# Side-chain swaps in a minibinder against an Azospirillaceae response regulatory domain protein

The target is a response regulatory domain-containing protein from Azospirillaceae.

Target sequence: MNILLVEDEALIAMEQQLYLEEAGHSVTGPATHAAAALTMAASRRHDLALVDVHLARDTNGIMVARELTGMGVPCLFVTSHPEEAQASGYGLGCLIKPFSQEELTRSVELALEIAAGRQAALAPASAPPRNLLLFG

Starting binder: SQTVKPSELDESEIHLDNILRFLKPDGAKAIKAAFSLVRTAAKAGLHGVEIVEVRKARTKRGRNVELEFRLEPSGLVVISADLN

This is the structural model for those sequences.
């Protein structure tokens, strides 16, 4: 699957990229701000964007997710504080920091199933990660 | 910016340690040592040492992870390690 990573913190972005690539995904980014994210989103097809809510300088990850959704890219938020993302009405859900490699990989796989219109009920080999909040 | 601030160094070390597990040991040790020097310098109040960029790159030897350090006033130092 092709994943767009929107994250401005360098070590966090590299960590997430390595985790996702080990799980067999292709990763575009990291995009550190809105213009980079939209340019990268237009450059190729993406199955999911992983979007940090708080990006560098006055960039709001929720506004980025709004624009990506309008381009047909489903979004999963990443944040320490999910309330703003949940209230926004955008995105499939929120992965709450901190998380392990397994929690990231499982959360992304569940988000991809939801984005494809498949019910996650056929993938219950384990409970969803405790720090994944899916939006209804 | 991809800059790591002194106040964030302890949290950043957790993420660094997770990255190091994907790297060959000698390069991982070099990167960890460089990060520890930056942290020690920042805690001692020294200025002008920061992590400017972390990226994945391709070389003749394969793929690696590069950390680029800004050393004021000296310039930039790049430390890299090969992926496993």

All structures and binding effects below come from computed models of the complex and assessments of their interfaces, not from measurements.

## Trial 1: L16S/N18A

L16S/N18A is predicted to be strongly deleterious relative to the starting design, which remains the template, the best design so far. In the binder's first helix, Leu16 rests against target Leu11, while Asn18 hydrogen-bonds to target Glu15 and Tyr19. The variant has no reliably modelled binding mode. Serine offers less nonpolar surface and alanine has no side-chain hydrogen bonds, so either loss could be responsible.

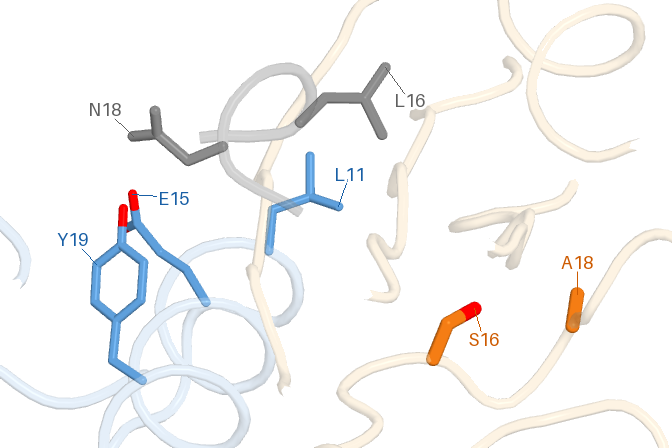
L16S/N18A overlaid on the template's pose, with old side chains gray, new ones orange, and target Leu11, Glu15 and Tyr19 blue. The close-ups each come from a single predicted structure, whose polar contacts are dashed; the text goes by what most predictions agree on, which may be fewer bonds.

## Trial 2: N18L

N18L alone is predicted to weaken binding greatly. Leucine is close to asparagine in size, but its side chain cannot hydrogen-bond to target Glu15 or Tyr19, and the binder's placement becomes uncertain. Putting a hydrocarbon against a carboxylate and a hydroxyl probably leaves those groups short of polar partners.

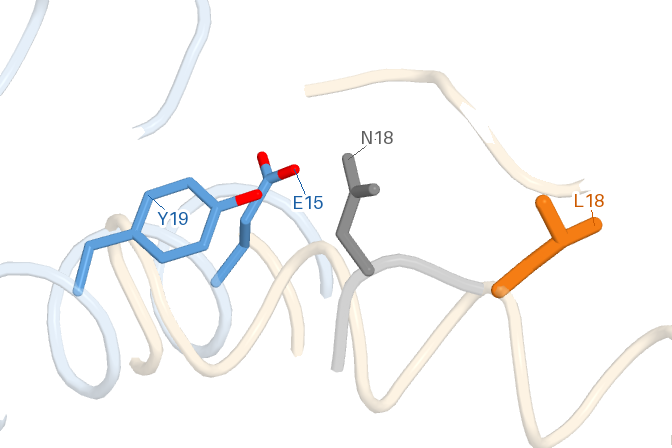
N18L on the template's pose, beside target Glu15 and Tyr19.

## Trial 3: L67M

With L67M, computed binding goes up, and the variant becomes the template. Leu67, in the binder's third strand, has no consistent contact with the target, whereas Met67 reaches target Leu11. Methionine is longer and unbranched, which likely lets it join binder His15, Leu16 and Ile19 in covering that hydrophobic side chain.

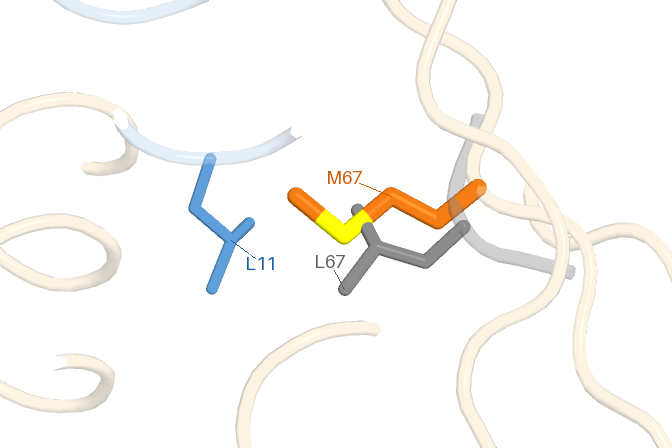
L67M and target Leu11.

## Trial 4: I19Y/F22L

The predicted effect of I19Y/F22L is strongly negative. Both positions lie in the binder's first helix, where Ile19 sits among target Leu11, Met14, Glu15 and Leu18, and Phe22 covers target Leu18, Tyr19 and Glu22. No dependable complex emerges after the swaps. Tyrosine may crowd the first site while leucine underfills the second, but this pair cannot separate the two effects.

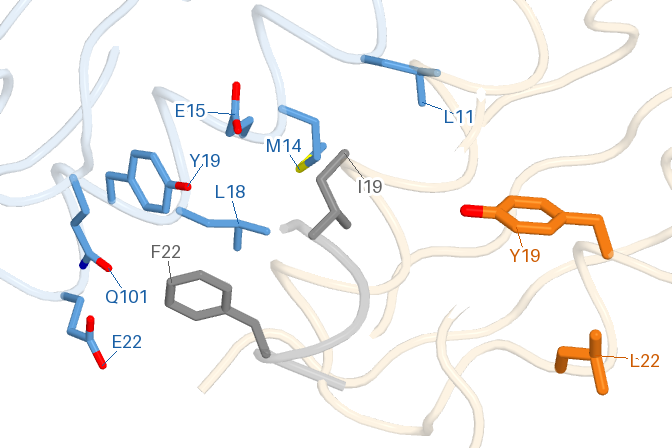
I19Y/F22L on the template's pose, with target residues including Leu11, Met14, Glu15, Leu18, Tyr19 and Glu22.

## Trial 5: F22W/V65W

F22W/V65W is predicted to be very harmful. In the template, Phe22 lies across target Leu18, Tyr19 and Glu22, and Val65 in the third strand touches target Met14. With two tryptophans, the model cannot place the binder with confidence. Both sites are already in contact, so one or both may lack room for an indole ring.

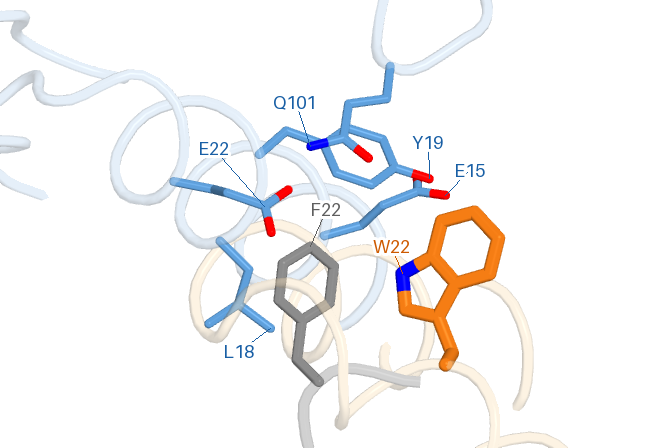
F22W on the template's pose, near target Glu15, Leu18, Tyr19, Glu22 and Gln101.

## Trial 6: I19N

Computed binding drops sharply with I19N. Binder Ile19 contacts three hydrophobic target residues, Leu11, Met14 and Leu18, as well as Glu15, while the asparagine variant gives no trustworthy arrangement. Burying an amide costs it its hydrogen bonds to water, and this largely nonpolar patch probably offers little in return.

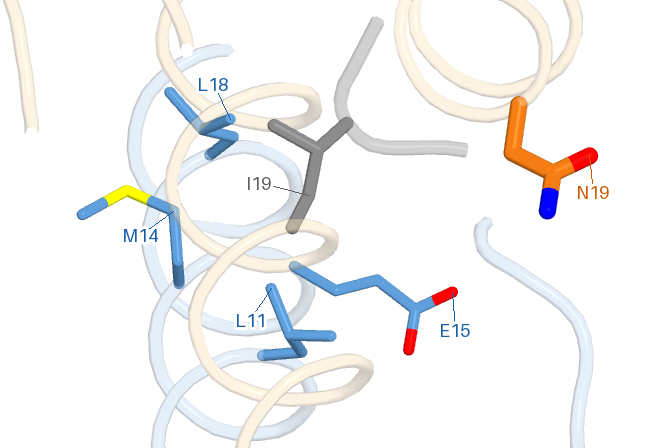
N19 replacing isoleucine (I19N) on the template's pose, among target Leu11, Met14, Glu15 and Leu18.

## Trial 7: I19L

I19L is predicted to weaken binding, though less severely than I19N. Binder Leu19 keeps the contact with target Met14 but gives up Leu11, Glu15 and Leu18. Elsewhere, binder Phe35 now meets target Leu11, and binder Lys56 loses its contact with target Gln17. Leucine and isoleucine have the same atoms, branched differently, so the result suggests that shape matters here as well as hydrophobicity.

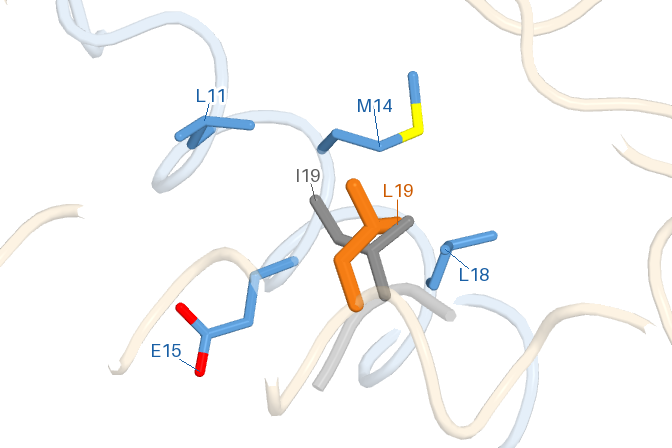
I19L with target Leu11, Met14, Glu15 and Leu18.

## Trial 8: S12N/N18H

S12N/N18H has a large negative predicted effect. In the binder's first helix, Ser12 only grazes target Leu11, while Asn18 supplies the hydrogen bonds to target Glu15 and Tyr19. The variant's position on the target is unresolved. Histidine can form hydrogen bonds too, but its ring may present them in an unsuitable geometry; a contribution from Asn12 cannot be excluded.

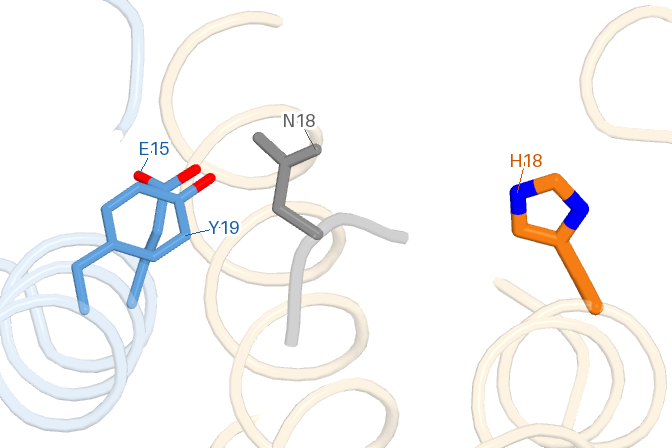
N18H on the template's pose, next to target Glu15 and Tyr19.

## Trial 9: K56A

K56A is predicted to be neutral, and the template keeps its lysine. From the binder's second strand, Lys56 lies against target Met14, Gln17 and Glu21 and forms a salt bridge with Glu21. Ala56 merely brushes Met14 and Gln17. The lost contacts apparently contribute little, perhaps because desolvating and immobilizing a lysine costs about as much as the salt bridge returns.

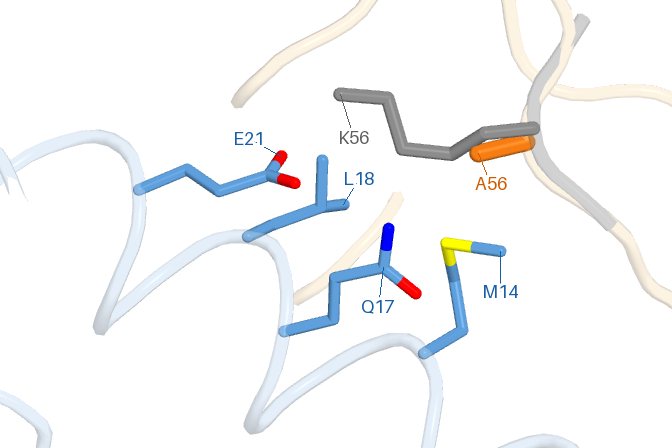
K56A with target Met14, Gln17, Leu18 and Glu21.

## Trial 10: N18D

N18D is predicted to be highly deleterious. Aspartate nearly preserves the shape of binder Asn18, yet no convincing binding mode remains. The likely problem is that an amide able to donate a hydrogen bond to target Glu15 becomes a carboxylate, which cannot donate one and would repel the glutamate.

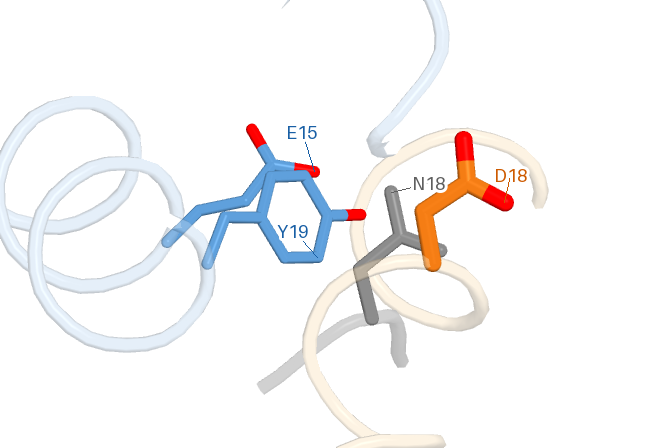
N18D on the template's pose, facing target Glu15 and Tyr19.

## Trial 11: F22S

F22S sends computed binding down steeply. Where binder Phe22 spans target Leu18, Tyr19 and Glu22, Ser22 makes only a glancing contact with Leu18. This swap isolates position 22 and suggests that the broad face of the ring provides packing that a small hydroxyl side chain cannot replace.

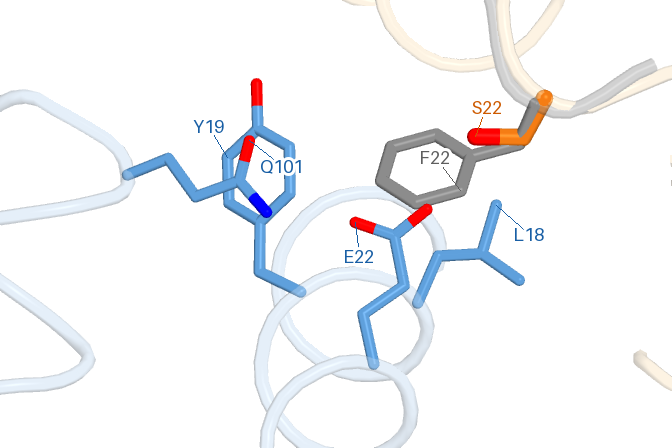
F22S with target Leu18, Tyr19, Glu22 and Gln101.

## Trial 12: I19H

For I19H, the predicted effect is strongly negative. The packing of binder Ile19 against target Leu11, Met14, Glu15 and Leu18 gives way to a complex too uncertain to interpret. A flat, polar imidazole probably matches neither the shape nor the chemistry of a site where even leucine falls short.

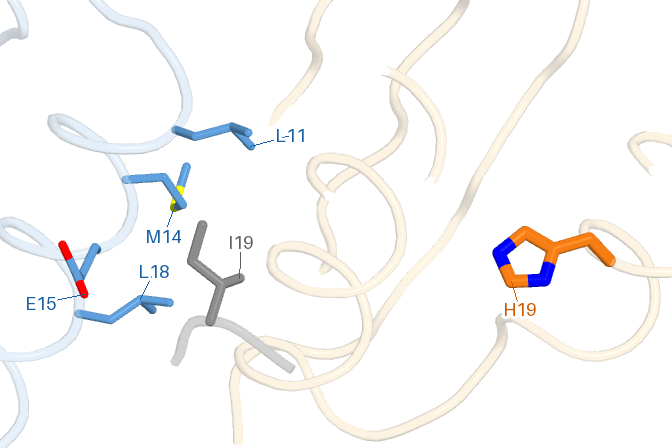
I19H on the template's pose, among target Leu11, Met14, Glu15 and Leu18.

## Trial 13: N18L

N18L, now made in the template carrying Met67, is again predicted to be very harmful. As before, the binder has no well-defined placement once the amide facing target Glu15 and Tyr19 is gone. The added packing around target Leu11 does not appear to make up for those hydrogen bonds.

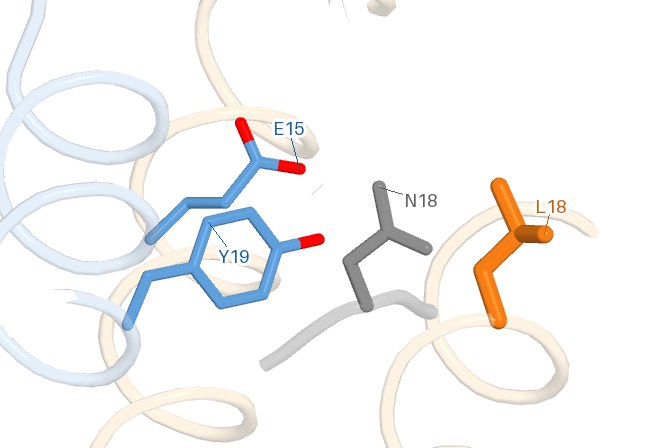
N18L overlaid on the template's pose, with target Glu15 and Tyr19.

## Trial 14: N18K/V54M

Computed binding goes down with N18K/V54M. Binder Lys18 lies against target Glu15 and Tyr19, replacing asparagine's hydrogen bonds with a salt bridge to Glu15. In the second strand, Met54 keeps valine's contacts with target Leu11 and Met14 but loses Ala10. Unlike the earlier variants at position 18, this one retains a defined binding mode, possibly because lysine still partners Glu15. Either swap could account for the decline.

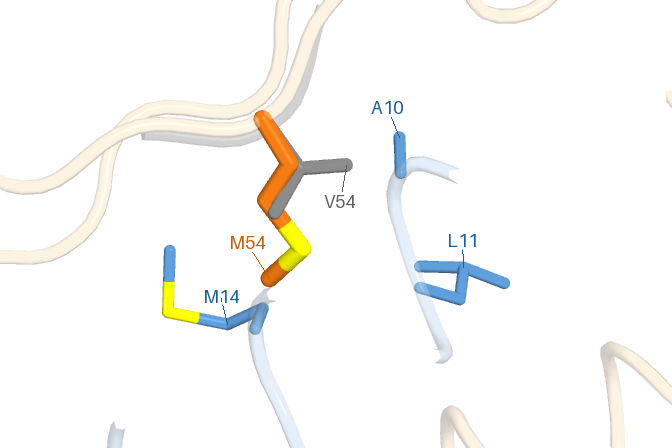
V54M with target Ala10, Leu11 and Met14.

## Trial 15: F22N/R55F

F22N/R55F is predicted to be beneficial, and both swaps enter the template. Binder Asn22 retains only target Leu18 from the patch that phenylalanine covers. In the second strand, Arg55 just skims target Met14, and Phe55 has no persistent target contact.

The binder also shifts on the target. Its Gln2 gains a contact with target Glu9 and a hydrogen bond to the backbone of Ala10, and its Ile79 meets target Leu11. Meanwhile, binder Asn18 loses the hydrogen bond to target Tyr19, and binder Val54 leaves target Ala10 and Met14. The gain may come from this repositioning, but this trial alone cannot assign it to either swap.

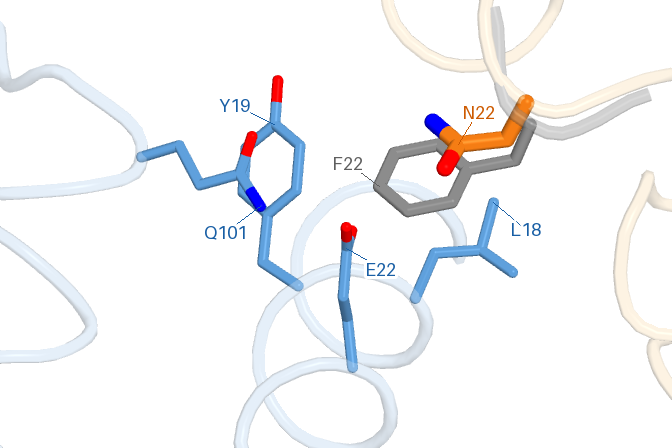
F22N with target Leu18, Tyr19, Glu22 and Gln101.

## Trial 16: N22F

N22F is predicted to strengthen binding and is carried forward. Binder Asn22 touches only target Leu18, while the restored ring covers Tyr19 and Glu22 as well, which plausibly explains the gain.

The new template differs from that of trial 3 only by R55F, so that swap is predicted to be helpful in its own right. Direct contacts do not explain why; an effect on how the binder's sheet sits is one possibility.

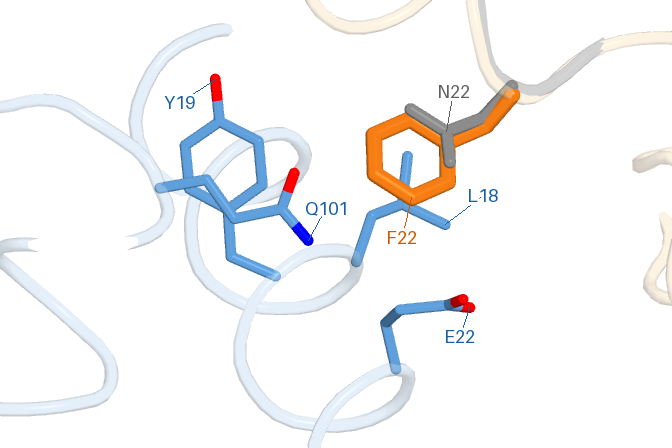
N22F with target Leu18, Tyr19, Glu22 and Gln101.

## Trial 17: Q2L/S12V

The predicted effect of Q2L/S12V is negative. Gln2, in the binder's first strand, touches target Glu9 and Ala10 and hydrogen-bonds to the backbone of Ala10 and Leu11. Leu2 keeps only the Glu9 contact, while binder Val12, like serine, hardly reaches target Leu11.

Binder Leu83 picks up target Met14, but binder His15 and Leu16 lose target Leu11, and binder Arg61 loses its salt bridge with target Glu22. The glutamine amide may hold this end of the interface in place, although the two swaps are not tested separately.

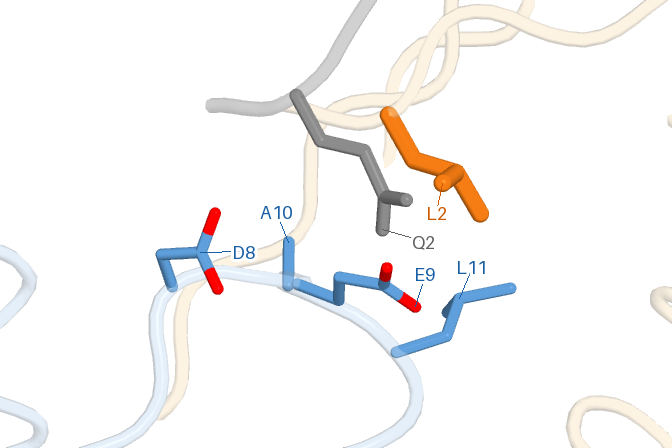
Q2L with target Asp8, Glu9, Ala10 and Leu11.

## Trial 18: L16K

L16K is predicted to weaken binding by a wide margin. Binder Leu16 helps enclose target Leu11, and with lysine there the model finds no reliable complex. A charged amine is costly to bury and probably disrupts this hydrophobic cluster, despite the acidic target Glu9 nearby.

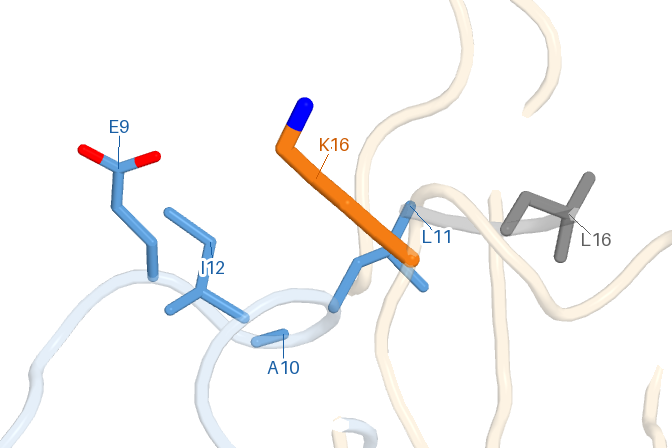
L16K on the template's pose, near target Glu9, Ala10, Leu11 and Ile12.

## What this target wants from a binder

The best design overall is the template from trial 16, which carries R55F/L67M relative to the start. It is predicted to bind much better than the starting design, and its interface is modelled with confidence.

Final binder: SQTVKPSELDESEIHLDNILRFLKPDGAKAIKAAFSLVRTAAKAGLHGVEIVEVFKARTKRGRNVEMEFRLEPSGLVVISADLN

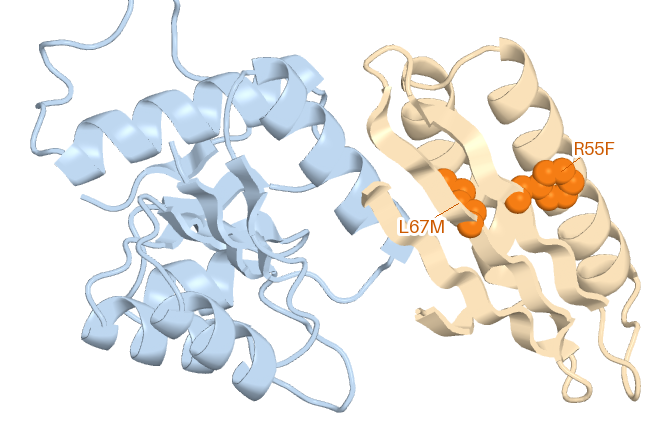
The final complex, with the target pale blue, the binder pale orange and the R55F/L67M side chains as orange spheres.

The predictions favor closely fitted nonpolar side chains over the target's helical patch of Leu11, Met14 and Leu18. On the binder's first helix, that means leucine at 16, isoleucine at 19 and phenylalanine at 22. From the strands, binder Met67 and Ile79 add to the cover on target Leu11, Val65 and Ala81 meet target Met14, and Leu83 reaches target Gln17 and Leu18. Phenylalanine is also favored at binder position 55, apparently indirectly.

Around that patch, the models prefer specific polar partners: above all binder Asn18 for target Glu15, which binder His15 also hydrogen-bonds to, and probably binder Gln2 for the target backbone at Ala10 and Leu11. Binder Arg61 and Arg63 form salt bridges with target Glu22 and Glu21, respectively, but neither is tested, and K56A shows that such a pairing can be dispensable in the models.

The predictions argue against lysine at binder position 16, acidic or hydrophobic residues at 18, polar or differently branched residues at 19, and small polar residues at 22. Extra aromatic bulk at 19, 22 or 65 also looks risky, though that evidence comes only from paired swaps.